# Fitting a helical minibinder to a RusA-like resolvase

The target is a RusA-like resolvase: MEHLLTVPMPRPPMSANDQRRMHWAAQAKAKKQVGEAVTKLARQAGLSDLGPSVVSVTWYAPDKRRRDTDSLGPFLKAALDGLVQAGVWPDDHSDYVVETRMAINKLQVRNPRIEIKVIETDARSELA

The starting design is a 64-residue minibinder: MSERRRRENLEIAAILAGLARDEYREDIRELRRRGGASPEEEREAAREYLEWAEAPLRWVVRNQ

Predicted complex (target, then binder):
């Protein structure tokens, strides 16, 4: 089962590409706020009590500039905290979040956004 | 759209716009610390900020 949350921003907050501008306290505040926004989006979508899942973050970028895909790492970590807080899983360790994916899509520059996909798997069924 | 859903969307948009504002403030502070950006660099940063901060609000309007 695939679930989709859309974060309506043309670029992710907390980008790791520009470390010079973020003090540690500002980074902590941003992490908390990203988590809170994701919690609200997940609750609004009715996500709770999912099985083992893959979590995929895709940034649909507003231009074709070169970017490091792992710059999404801080956003993804904050988003996982928000999903746990929403009750999607009891915790985000590997029994529940079995894989994370980060991608940048440059083919829809007129519709920039961030998508969070939560894809339930049969990983626990396969091991049993 | 229900009144509660509209209020929730406004709360989400406020959080996201605040994130954009906070990061823009850090960007501008850093540009000025490095010996000052050109007027064009500051105008471009402001343009990018406006697009960033306004996107959540446009999303609220689209989902009324």

The site combines a proline-rich stretch of the target, from Val7 to Met14, with a helical face running from Ala26 to Gln44. The binder's first helix lies along both, while its second mainly meets the proline-rich loop. Every structure and binding effect described here is computed rather than measured.

Each candidate is built from, and compared with, the best design so far, called the incumbent. Substitutions are always in the binder.

## The second helix and the target loop

Is combining Trp52 to Phe, Pro56 to Ala and Val61 to Ala likely to strengthen binding? No, it probably weakens it greatly. Trp52 rests against target Met9, Pro10, Arg11 and Pro13 and hydrogen bonds to the Arg11 backbone, whereas Phe keeps only Met9 and Pro10. Position 56 makes glancing contact and position 61 nothing steady, but this candidate cannot apportion the blame.

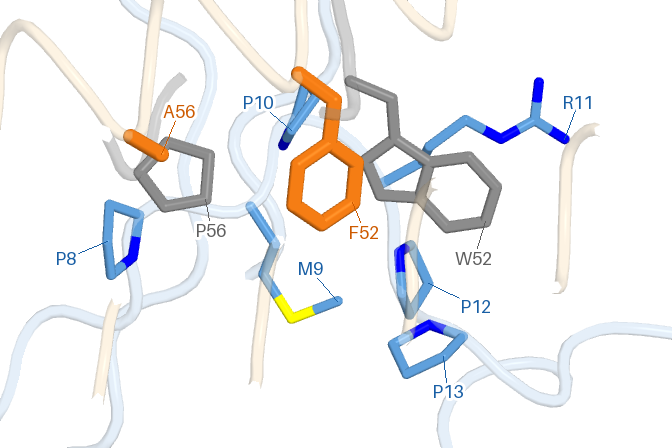
Trp52 to Phe and Pro56 to Ala beside target Pro8 through Pro13, with old side chains gray, new ones orange and target residues blue. Dashes in these pictures mark polar contacts in a single prediction; the text goes by what most predictions agree on, which may be fewer bonds.

What would you anticipate from Glu48 to Arg? Essentially no change in predicted binding. Glu48 only grazes target Arg65, while Arg packs against target Arg11 and makes a backbone hydrogen bond with it. That brings two positive charges together, and binder Asp27 loses its salt bridge to Arg11, so gains and losses may cancel.

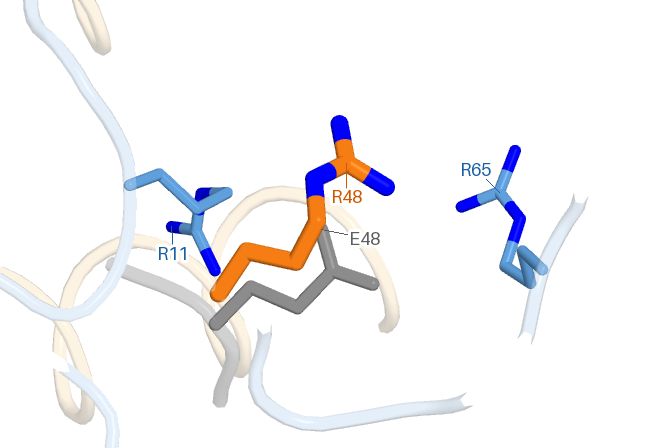
Glu48 to Arg with target Arg11 and Arg65.

Does binding get better or worse with Pro56 to Ala alone? Worse, most likely. Pro brushes target Pro8 and Met9, Ala only Pro8, and binder Trp52 loses its hydrogen bond as other contacts shift. Proline can bend a helix, so it may matter more for shape than for direct contact.

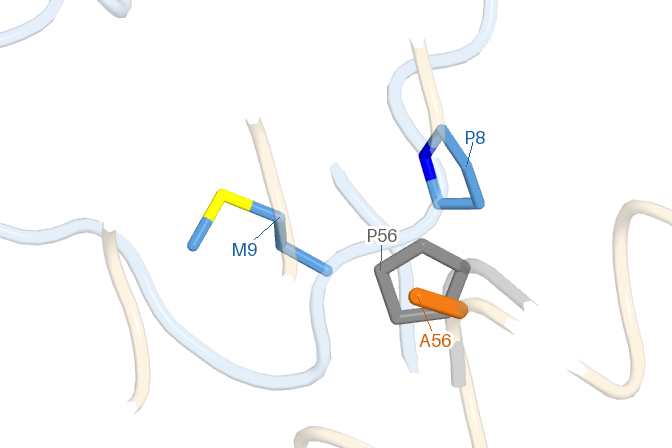
Pro56 to Ala near target Pro8 and Met9.

## Along the first helix

Are Leu19 to Tyr, Arg34 to Leu and Glu48 to Gln together beneficial, detrimental or neutral? Strongly detrimental, by prediction. Leu19 sits among target Pro13, Ala30, Gln33 and Val34. Tyr trades Val34 for Met9, and binder residues 15, 16 and 23 each lose a contact. The larger ring may pry the helix away, though it is not tested alone. Positions 34 and 48 contribute little direct contact.

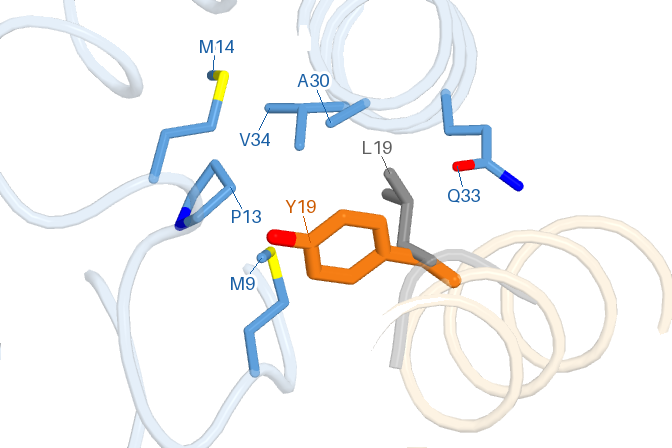
Leu19 to Tyr among target Met9, Pro13, Ala30, Gln33 and Val34.

What is the outcome of Leu16 to Val, Glu26 to Asp and Arg34 to Met? A reduction in predicted binding. Leu16 bridges target Val7, Pro8, Met9 and Ala37, but the shorter Val reaches only Pro8 and Met9. Asp26 gives up its packing against target Met22, and position 34 stays off the interface. Either shortened side chain could be responsible.

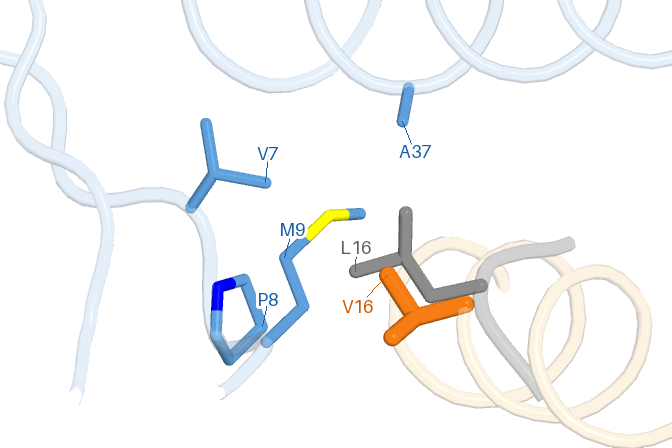
Leu16 to Val with target Val7, Pro8, Met9 and Ala37.

## The two ends of the loop

Can Glu23 to Asp, Glu26 to Gln and Trp59 to Tyr be regarded as helpful? No, the set is predicted to be very detrimental. Glu23 lies against target Pro13 and hydrogen bonds to the Met14 backbone. Asp, one carbon shorter, does neither. Gln26 leaves target Met22, and Tyr59 keeps target Pro8 but loses Leu41. Grip seems to loosen at both ends of the loop.

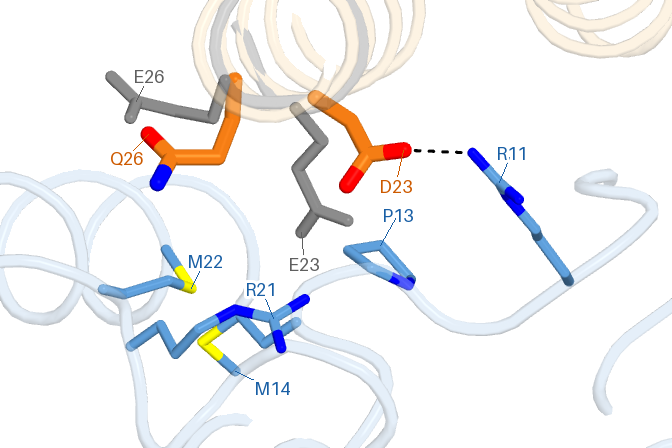
Glu23 to Asp and Glu26 to Gln near target Arg11, Pro13, Met14, Arg21 and Met22.

Are Glu23 to Gly, Ala55 to Gly and Trp59 to Thr likely to strengthen binding? No, they probably weaken it. None of the new residues holds a steady contact, so the links from position 23 to target Pro13 and Met14, and from position 59 to Pro8 and Leu41, disappear. The glycines may also destabilize their helices.

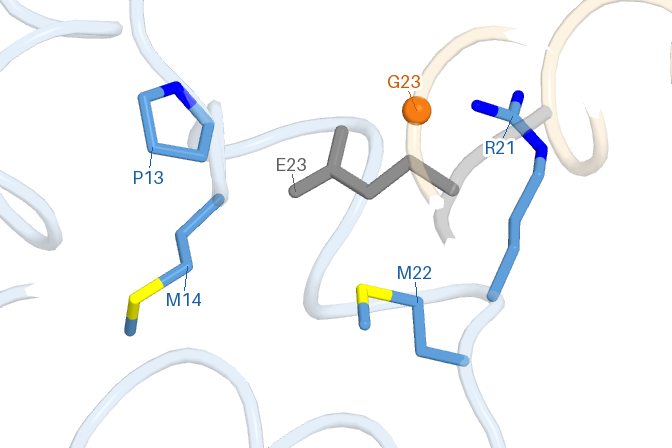
Glu23 to Gly near target Pro13, Met14, Arg21 and Met22.

If you tried Glu30 to Met, what would you expect? Essentially the same predicted binding. Glu only skims target Arg21, and Met packs against it. An extra contact at this edge of the site apparently buys little.

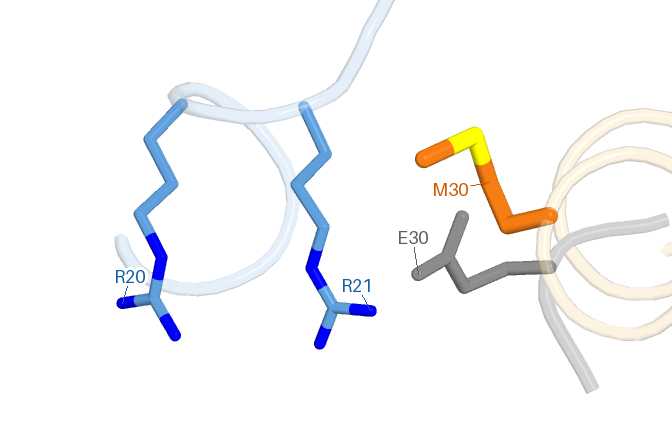
Glu30 to Met beside target Arg20 and Arg21.

Is binding better or worse with Trp52 to Phe on its own? Most likely neither. Phe covers the same target residues, Met9, Pro10, Arg11 and Pro13, but lacks the ring NH needed for the hydrogen bond. Binder Asp27 also loses its salt bridge to target Arg11. Aromatic packing seems to matter more here than either polar link.

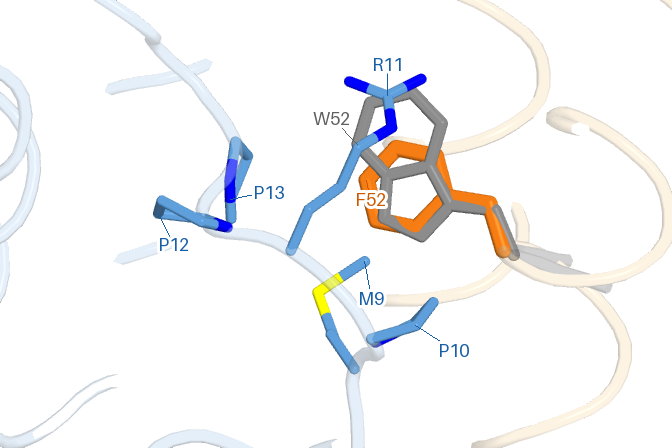
Trp52 to Phe against target Met9 through Pro13.

## The nonpolar center

Would you call Glu8 to Ala, Leu16 to Gln and Leu19 to Glu beneficial, detrimental or neutral? Severely detrimental, in the prediction. The candidate has no reliable bound pose, so its contacts cannot be read. Glu8 only grazes target Gln44, whereas the leucines cover largely nonpolar surface, including target Val7, Met9, Val34 and Ala37. The cost of burying polar groups there is a plausible cause.

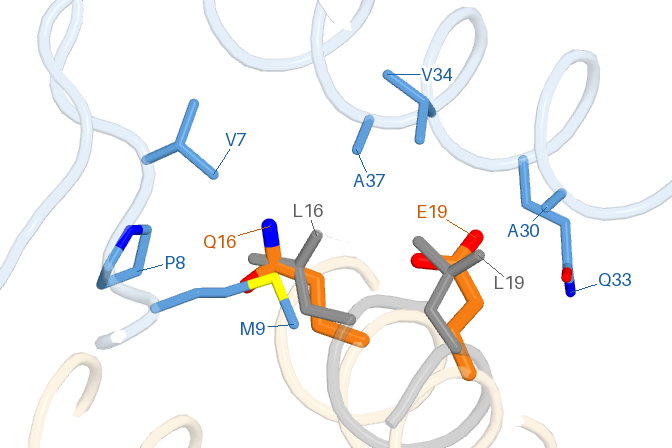
Leu16 to Gln and Leu19 to Glu, laid onto the incumbent's pose, near target Val7, Met9, Val34 and Ala37.

What comes of Leu19 to Ile, Glu48 to Arg and Ala55 to Val? An improvement in predicted binding, and this candidate becomes the incumbent with all three substitutions. Val55 packs against target Pro8, Met9 and Pro10, which Ala only brushes. Ile19 keeps target Pro13 and Gln33 but releases Ala30 and Val34, and Arg48 sits near the like charge of target Arg11. Binder Leu16 loses Met9, and binder Trp52 and Asp27 lose their polar links to Arg11. Fuller packing at position 55 could explain the gain, but neither Val55 nor Ile19 is tested alone.

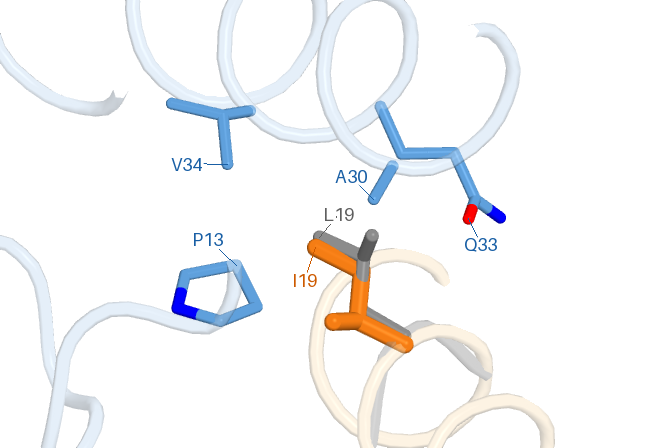
Leu19 to Ile with target Pro13, Ala30, Gln33 and Val34.

## Around target Ala37 and Lys40

Can Ile12 to Leu be considered beneficial? No, it is predicted to be highly detrimental. Ile lies against target Lys40 and Leu41. Leu swaps Lys40 for Ala37, which binder Leu16 then stops touching. The two isomers branch at different carbons, so this spot appears sensitive to shape.

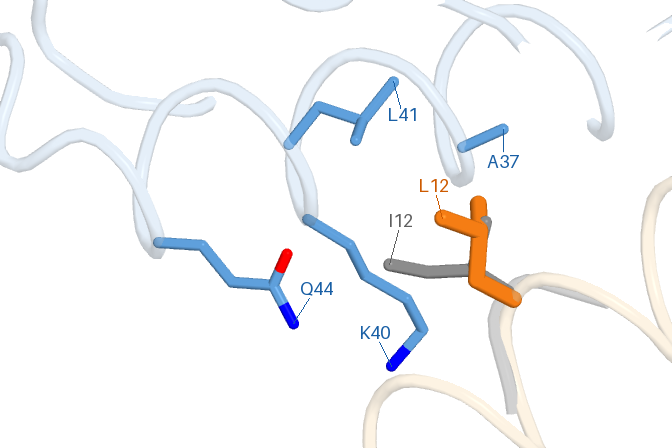
Ile12 to Leu beside target Ala37, Lys40, Leu41 and Gln44.

Is Leu16 to Phe likely to tighten binding? No, it probably weakens it sharply. Phe keeps target Val7, Pro8 and Ala37 and adds Met9, so the contacts do not explain the decline. The rigid ring may simply fit this space poorly.

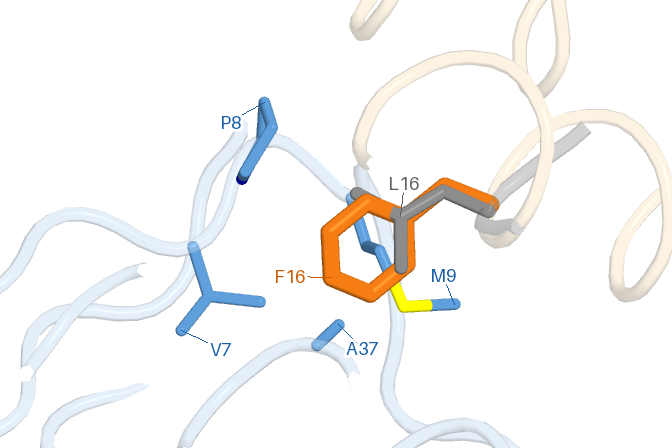
Leu16 to Phe among target Val7, Pro8, Met9 and Ala37.

What would you anticipate from Ile12 to Leu with Glu26 to Lys and Glu51 to Arg? A large predicted decline. Lys26 leaves target Ala26 for a salt bridge to Asp18 and a hydrogen bond to the Pro13 backbone, while position 51 remains out of contact. Leu12 adds target Ala37 and this time retains Lys40, but binder Arg5 and Glu8 lose target Gln44. Since Leu12 is costly alone, it is the main suspect.

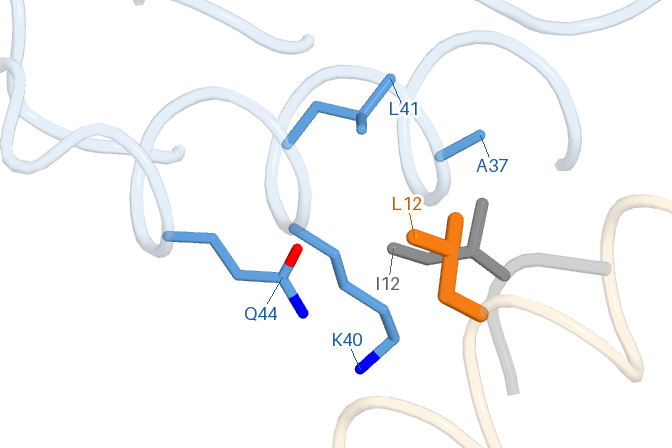
Ile12 to Leu with target Ala37, Lys40, Leu41 and Gln44.

Does binding get better or worse with Glu11 to Arg, Ile15 to Val and Leu16 to Met? Much worse, most likely. Reversing the charge at position 11 removes a salt bridge to target Lys40. Val15 keeps target Gln33 but loses Glu36, Ala37 and Lys40, and Met16 trades target Val7 and Ala37 for Met9. All three retreat from the target helix, so any could contribute.

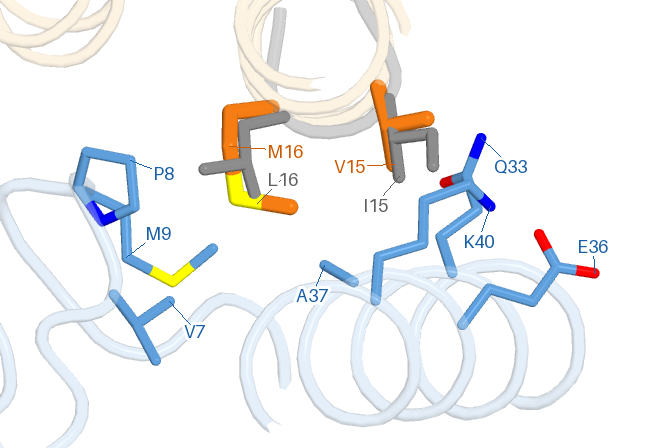
Leu16 to Met and Ile15 to Val near target Val7, Met9, Gln33, Ala37 and Lys40.

## The aromatic ring on the loop

In the current incumbent, is Trp52 to Phe beneficial, detrimental or neutral? Beneficial, by prediction, and the substitution is kept. Both rings rest on target Met9, Pro10 and Arg11, so the contacts offer no explanation. Trp52 already lacks its hydrogen bond in this background, and the smaller ring may sit better beside binder Val55. A swap that is neutral in the starting design can therefore help among different neighbors.

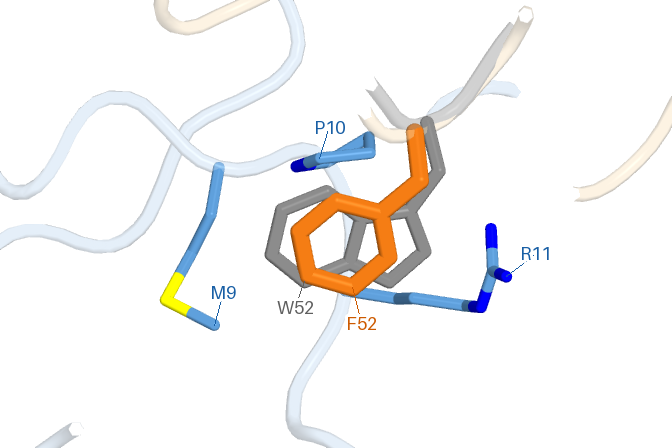
Trp52 to Phe against target Met9, Pro10 and Arg11.

## What this target wants

The best design carries Leu19 to Ile, Glu48 to Arg, Trp52 to Phe and Ala55 to Val. Its interface is confidently modelled, and its predicted binding is far better than the starting design's.

Its sequence is: MSERRRRENLEIAAILAGIARDEYREDIRELRRRGGASPEEEREAARRYLEFAEVPLRWVVRNQ

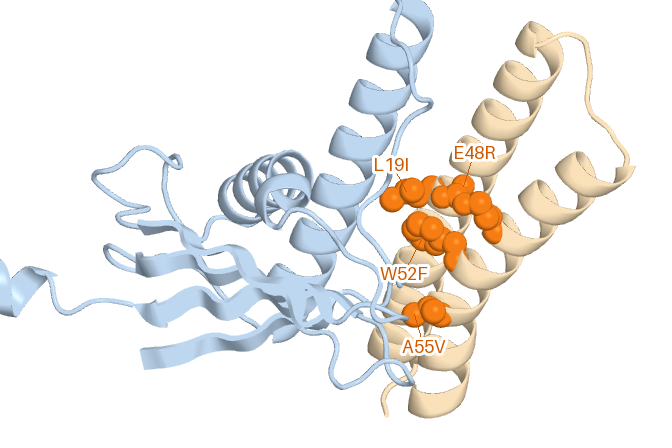
The final complex, with the target pale blue, the binder pale orange and side chains that differ from the start as orange spheres.

The predictions favor a closely fitted nonpolar stripe on the binder's first helix: Ile12 against target Lys40 and Leu41, Ile15 along Gln33 to Lys40, Leu16 between Val7 and Ala37, and Ile19 against Pro13 and Gln33. On the second helix, they favor Phe52 and Val55 over the target loop, with Pro56 retained and Trp59 on target Pro8.

Around that core, the favored design keeps binder Glu11 paired with target Lys40, binder Asp22 with target Lys29, and binder Glu23 long enough to reach the target Met14 backbone. Support for individual polar contacts is weaker, as none of these residues is changed alone. Binder positions 30 and 48 appear tolerant.

The clearest things to avoid are Leu at 12, Phe at 16 and Ala at 56. Combined substitutions also argue against polar residues at 16 and 19, Tyr at 19, and smaller side chains at 15, 16, 23 and 59. Overall, the predictions reward a precise fit more than added contacts.